# Side-chain chemistry at an antibody interface with a DUF551 protein

The target was a DUF551 domain-containing protein from Enterobacteriaceae: PEAAGNSPVTPDGWISCSELMPDTKTAVLVAVEFGRKGDWRMKWATYIPGHPDANDGWIIPGASWKPSHWMPLPEPPL

The starting binder was an antibody Fv: VH: QVQLVQSGAEVKKPGASVKVSCKAFGYTFTERAMHWVRQAPGQGLEWVGFILPRRGYTRYAQKFQGRVTMTRDTSISTAYMELSRLRSDDTAVYYCARVVSRKNPYFDSWGQGTMVTVSS VL: DIQMTQSPSSVSASVGDRVTIACQASQYISNFRNWYQQRPGKAPQLLIYAASKLASGVPSRFSGSGSGTDFTLTINSLQPEDFATYYCQQTYDQRSTFGGGTKLEIK

Co-folded model of the target and the binder:
């Protein structure tokens, strides 16, 4: 999608963690770009700052990297 | 230096709508959420909602859901709050405020406020 | 939504006094606790963020503390410019909320 005249174009649905963190205790998709150009990793995660198992506020099953972006989970299939 | 300049006072009748503007200076408008907070005369602060200027994502307090719309025009670094079906208890000063820090959000800059008076 | 209960609603004090204002959250909010000062006729101004950090230019006589759901703002040695209304705020959820306010008046 293109936002002509209103704002720079951004990937649809992705929100930068530098702009806004998701609601706590809500499952979201998270992403970060690894060392290679275009090597984006994506996982399901929950943001719970202060939780003893959280890494910098994040609980990401099977991973410990820090997300740079998040988005709401898509609607489930019909 | 960050500055938020709001539109002038409004007098409205019950049932009308009002649209308050907030123009941002001194920072990249699309990098920070813009919040709206109101204060009825002699009363405390009441959070209304926010908008992310980059993509227009919004969240509203439940009490205002269905009556408030927050928008922006990134070409002039301006956020808007429109409140519809006004009632006398919507009489308040409406502030815009910029949020800082993704990890520990707080409002570091506030607009001067816009008085909205709803009376017959 | 997370409710913030602030007390007292007003307090009278003299210059030089120590004043403590309390705020209670309806659930855990980590250090996502801010305090604002509002002088009559003016917009609120940030006083304390992240539970205990002083905003730029805020004197050290202001401090924030607390644990669990109970938090306080303390003003040591009250000055004439401190007579204002104070609000706590949580920003743990995207839908933020404020306490009801505490008006600090001159005795």

The site consisted mainly of target loops. Heavy-chain residues H:Phe50, H:Leu52 and H:Tyr57 gathered around Leu20, while H:Arg54, H:Arg59 and H:Lys103 formed salt bridges with Glu19, Asp23 and Asp56, respectively. The light chain covered Leu20 to Thr24, along with Pro49 and Gly50. Target residues carry no prefix, and numbering is sequential within each chain. All structures and effects on binding were computed, not measured.

## 1. H:R59Y

The H:R59Y variant was expected to be a weaker binder than the start. Tyrosine removed the positive charge that had paired with Asp23, but the complex could not be modelled reliably, so the cause remained uncertain.

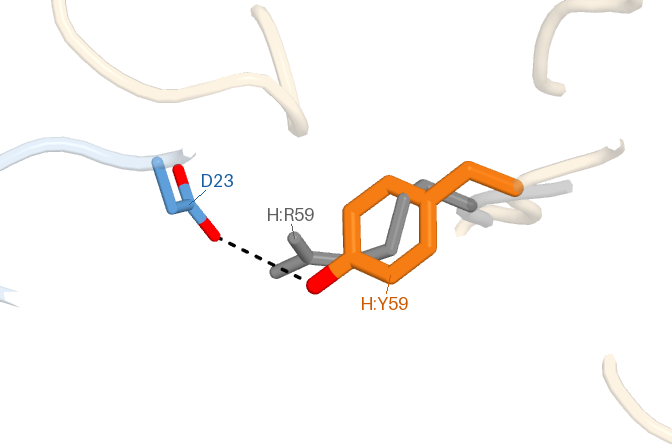
H:R59Y beside Asp23, with the old side chain gray, the new one orange and target residues blue. The close-ups each come from a single predicted structure, whose polar contacts are dashed; the text follows the consensus of the predictions, so the two can differ.

## 2. H:R55K/H:Y57F/L:Y92Q

Weaker binding was also predicted for H:R55K/H:Y57F/L:Y92Q. H:Arg55 had only grazed the target, whereas H:Tyr57 had rested against Ile15 and Leu20, and L:Tyr92 against Thr24 and Pro49. Losing the light-chain ring may have mattered, although no dependable pose emerged.

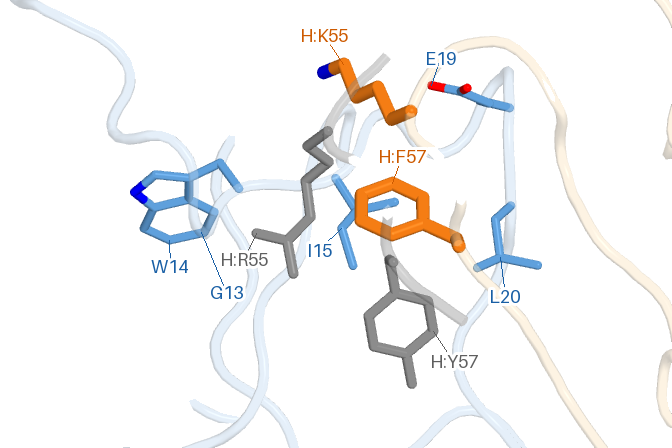
H:R55K/H:Y57F near Trp14, Ile15 and Leu20.

## 3. H:E31D/H:K103D

H:E31D/H:K103D left expected binding about the same and was not kept. H:Asp31 stayed peripheral, while H:Asp103 exchanged the Asp56 salt bridge for one with Lys66. Having partners of either sign nearby may explain why charge reversal was tolerated.

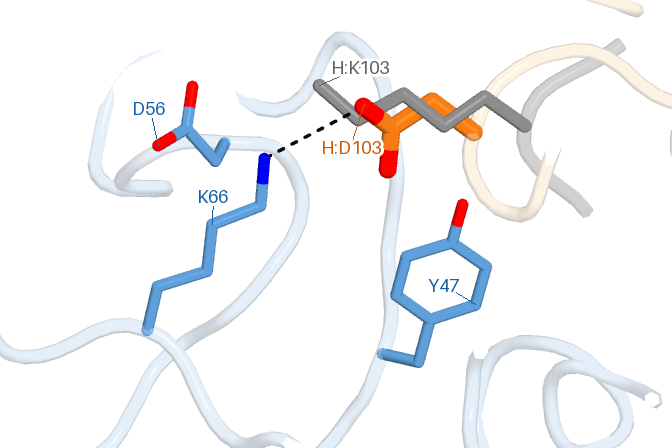
H:K103D with Tyr47, Asp56 and Lys66.

## 4. H:L52F/H:R102E/L:Y92A

H:L52F/H:R102E/L:Y92A was expected to give a far weaker binder. The edits added bulk beside Ile15 and Leu20, reversed a charge beside Cys17 and Ser18, and removed the ring lying on Pro49. No trustworthy structure resulted, and any of them could have contributed.

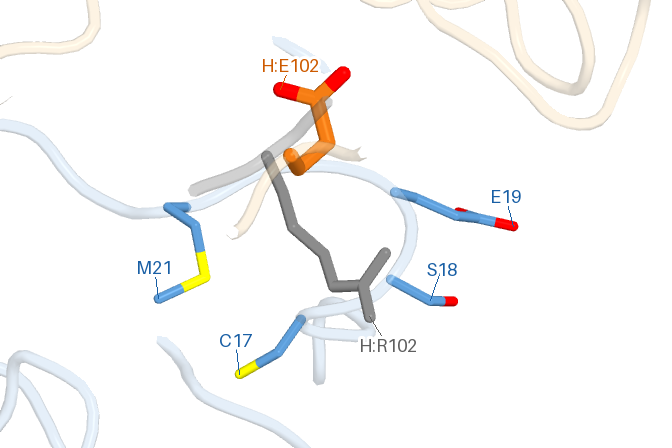
H:R102E near Cys17, Ser18 and Glu19.

## 5. H:K103Q/L:S30T/L:R95Y

Predicted binding weakened with H:K103Q/L:S30T/L:R95Y. Glutamine could not preserve the Asp56 salt bridge, while L:Ser30 and L:Arg95 had made only glancing contacts. The variant's placement was uncertain, and the effects could not be separated.

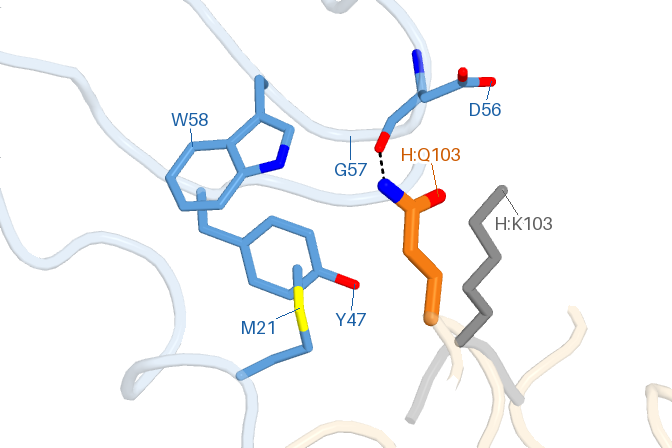
H:K103Q among Met21, Tyr47 and Asp56.

## 6. H:E31R/H:R54N/H:K103S

The H:E31R/H:R54N/H:K103S variant was expected to bind about as well as the start, which was retained. H:Arg31 found no lasting partner, and the salt bridges to Glu19 and Asp56 disappeared. Neither bridge seemed indispensable in this combination.

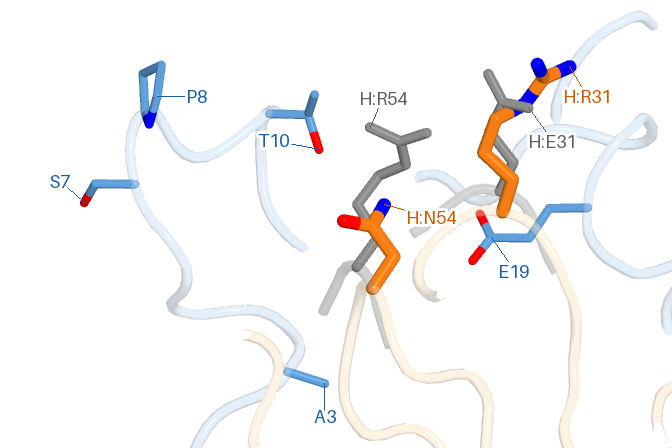
H:E31R/H:R54N with Ser7, Pro8, Thr10 and Glu19.

## 7. L:S30R

On its own, L:S30R was expected to produce a far weaker binder. The small serine had just brushed Pro49 and Gly50. A long, charged side chain may fit poorly against this loop, although there was no reliable pose to confirm it.

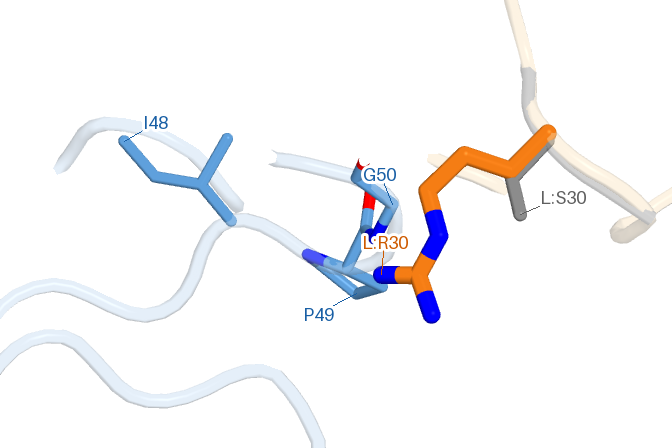
L:S30R near Ile48, Pro49 and Gly50, with the variant laid onto the earlier pose.

## 8. H:L52H/L:Y28S/L:S30F

Little change in binding was predicted for H:L52H/L:Y28S/L:S30F, which was set aside. H:His52 packed only against Glu19, while L:Phe30 met Gly50 and His51 as L:Ser28 lost contact. The pose shifted, costing hydrogen bonds to Asp23 and Thr24 but pairing L:Arg95 with Asp23. These gains and losses may have cancelled, and bulk alone seemed insufficient to explain trial 7.

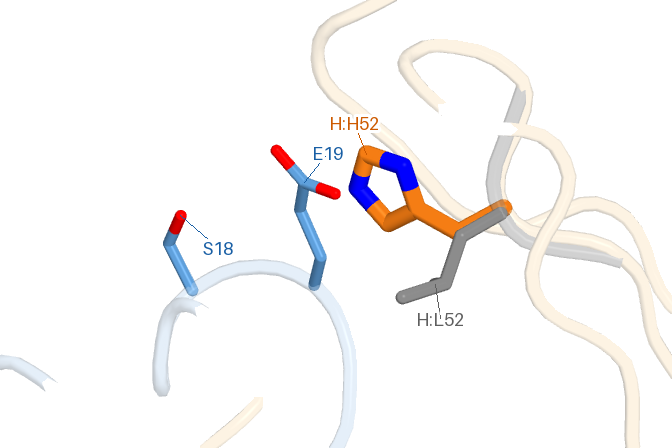
H:L52H beside Ser18 and Glu19, with the old binder laid onto the new pose.

## 9. H:R54Q/H:R55K

A far weaker binder was expected from H:R54Q/H:R55K. The charge facing Glu19 was removed, and the binder could not be placed with confidence. Since trial 6 had tolerated losing that salt bridge and H:Arg55 was marginal, the contacts did not explain so large a decline.

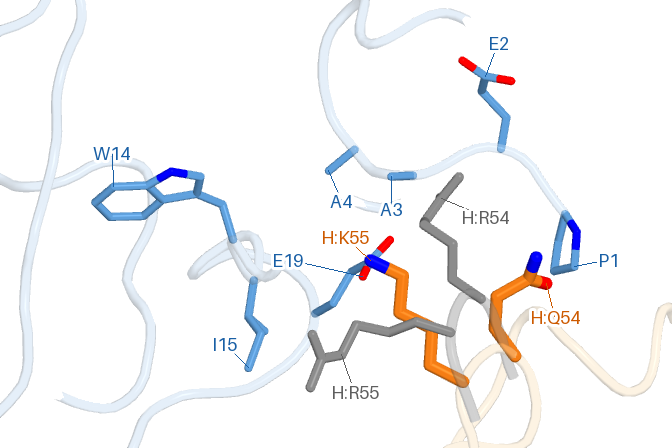
H:R54Q/H:R55K near Trp14, Ile15 and Glu19.

## 10. L:Y92S

With L:Y92S alone, the antibody was expected to be a weaker binder. The tyrosine had lain against Thr24 and Pro49 and hydrogen-bonded to the Pro49 backbone. Although the new pose was unresolved, serine probably could not span this surface, consistent with the earlier combinations that removed the ring.

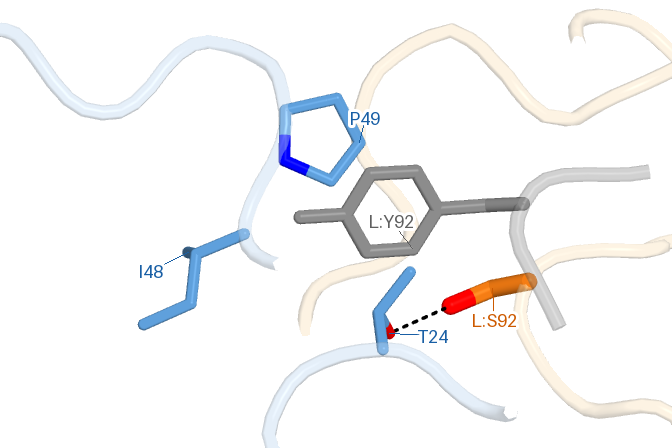
L:Y92S beside Thr24, Ile48 and Pro49.

## 11. H:R59N

H:R59N made no appreciable difference to predicted binding and was not adopted. The pose shifted, and asparagine scarcely reached Asp23. Loss of the salt bridge was therefore unlikely to explain trial 1 by itself, and accommodating tyrosine may have been the difficulty there.

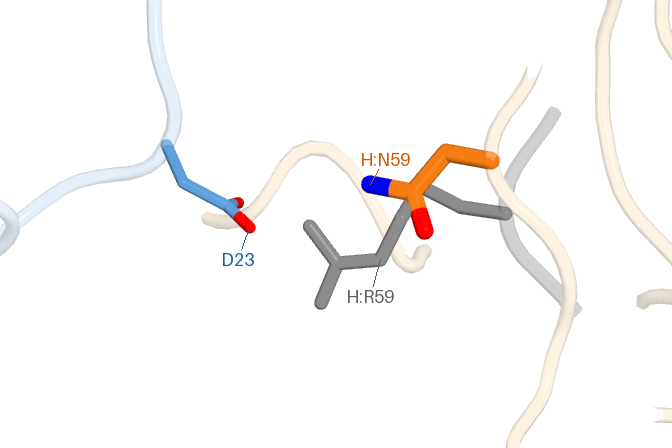
H:R59N beside Asp23.

## 12. H:L52V/H:R59Y/L:D93T

H:L52V/H:R59Y/L:D93T was expected to give a comparable binder, leaving the start as the best design so far. H:Val52 kept Glu19 and Leu20 but lost Ile15, H:Tyr59 settled against Pro8, and L:Thr93 gave up the hydrogen bond to Thr24 as the L:Tyr92 backbone gained one. The cost of H:R59Y apparently depended on its context.

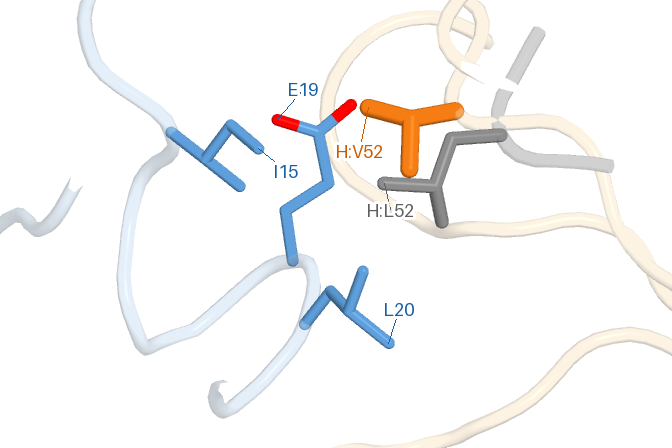
H:L52V with Ile15, Glu19 and Leu20.

## 13. H:R102G

The H:R102G variant was expected to be a stronger binder and became the best design so far. Arginine's packing against Cys17 and Ser18 gave way to a hydrogen bond between the glycine and Ser18 backbones. H:Lys103 also reached Met21, although L:Tyr92 lost its hydrogen bond to Pro49. Small, flexible glycine plausibly let CDR-H3 approach more closely.

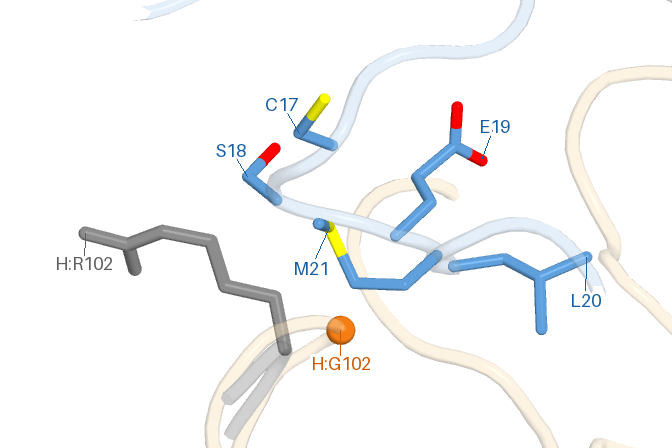
H:R102G beside the stretch from Cys17 to Met21.

## 14. L:F32V/L:D93N

Added to this design, L:F32V/L:D93N was expected to yield a weaker binder. L:Asn93 packed against Thr24 and hydrogen-bonded to its backbone, but L:Val32 lost the contact that phenylalanine had made with Pro49. Aromatic rings pack well against proline, making that loss the likelier cause, though it was not tested alone.

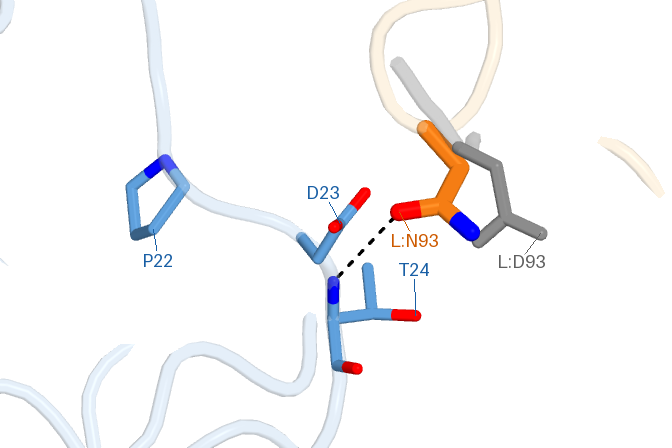
L:D93N with Pro22, Asp23 and Thr24.

## 15. H:K103I/L:Q94I

Predicted binding fell sharply with H:K103I/L:Q94I. H:Lys103 had engaged Met21 and Asp56, while L:Gln94 had hydrogen-bonded through its side chain to the Met21 backbone. Isoleucine could supply neither the charge nor the amide, and no convincing pose was obtained.

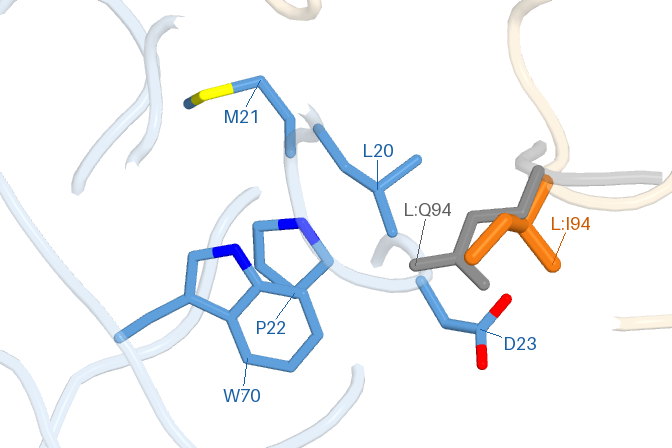
L:Q94I near Leu20, Met21, Pro22 and Asp23.

## 16. L:Q94Y

The single edit L:Q94Y was expected to make a weaker binder. Tyrosine only skimmed Leu20 and Asp23, and the hydrogen bonds to Met21 and Asp23 vanished. The shifted pose gained heavy-chain contacts with Val9 and Ser18 but lost the packing of L:Tyr92 against Pro49. Glutamine thus appeared to hold the light chain in register.

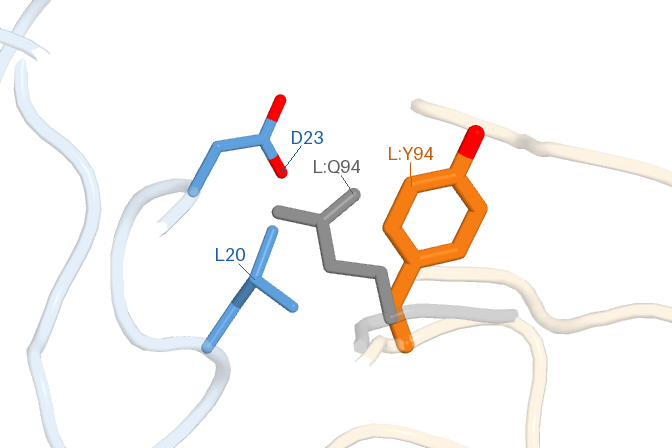
L:Q94Y beside Leu20 and Asp23, with the old binder laid onto the new pose.

## 17. H:A33V/H:R55N

A stronger binder was expected from H:A33V/H:R55N, and both edits were carried forward. Where alanine had only grazed Glu19, H:Val33 packed against Leu20. H:Asn55 gave up a hydrogen bond that arginine had by then formed with the Trp14 backbone, while L:Tyr92 regained its bond to Pro49. Fuller burial of Leu20 was a plausible explanation, but neither edit was isolated.

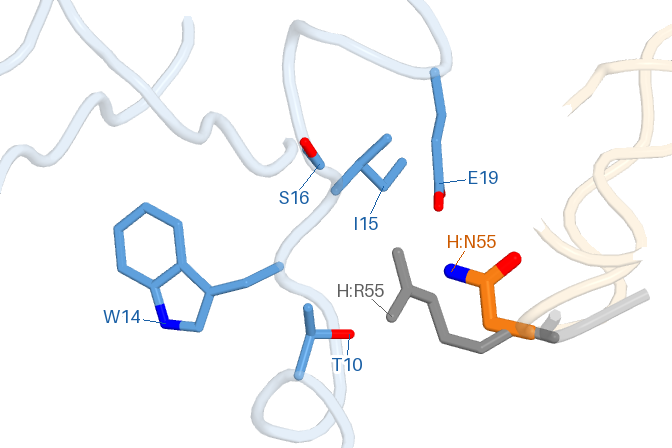
H:R55N near Trp14, Ile15 and Ser16.

## 18. H:T28Q/L:Y28W/L:D93Y

With H:T28Q/L:Y28W/L:D93Y, the antibody was expected to be a stronger binder than the best design so far, and the edits were kept. H:Gln28 made no stable contact, and L:Trp28 maintained packing against Gly50. L:Tyr93 removed a negative charge near Asp23, lay against Thr24 and hydrogen-bonded to Lys25. The L:Tyr92 backbone also bonded to Thr24, while H:Leu52 lost its Glu19 packing. Earlier combinations that neutralised L:Asp93 had brought no gain, so the new rings may have contributed beyond any relief of repulsion.

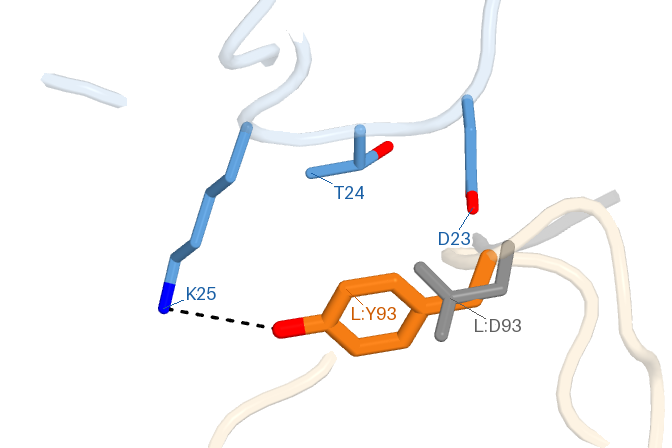
L:D93Y with Asp23, Thr24 and Lys25.

## The resulting design and the preferences of the site

The best design overall carried H:T28Q/H:A33V/H:R55N/H:R102G/L:Y28W/L:D93Y. Its interface was modelled with confidence, and it was expected to be a far stronger binder than the start.

Its sequence was: VH: QVQLVQSGAEVKKPGASVKVSCKAFGYQFTERVMHWVRQAPGQGLEWVGFILPRNGYTRYAQKFQGRVTMTRDTSISTAYMELSRLRSDDTAVYYCARVVSGKNPYFDSWGQGTMVTVSS VL: DIQMTQSPSSVSASVGDRVTIACQASQWISNFRNWYQQRPGKAPQLLIYAASKLASGVPSRFSGSGSGTDFTLTINSLQPEDFATYYCQQTYYQRSTFGGGTKLEIK

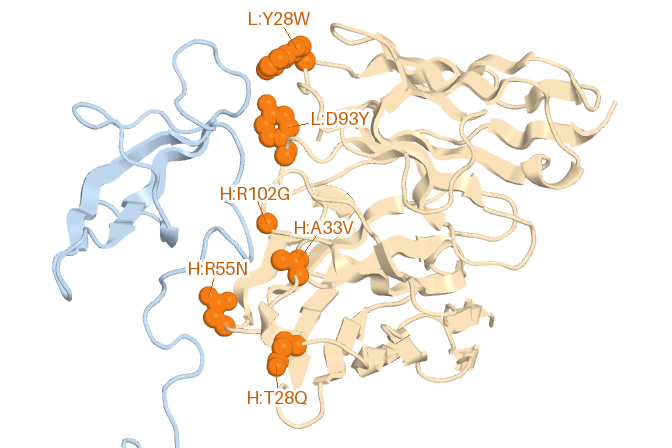
The final complex, with the target pale blue, the binder pale orange and side chains that differ from the start as orange spheres.

The predictions favored a hydrophobic enclosure of Leu20 by H:Val33, H:Phe50, H:Leu52 and H:Tyr57, together with a backbone contact between H:Gly102 and Ser18. On the light chain, they favored aromatic residues along Thr24, Pro49 and Gly50, supplied by L:Trp28, L:Phe32, L:Tyr92 and L:Tyr93, and the amide of L:Gln94 against the Met21 backbone. Single edits most directly supported H:Gly102, L:Tyr92 and L:Gln94. H:Arg54, H:Arg59 and H:Lys103 complemented the acidic surface, although each was replaceable in some setting. The predictions argued against removing the rings beside Pro49, replacing L:Gln94 with a hydrophobic or aromatic residue, and introducing L:S30R or the pair H:R54Q/H:R55K.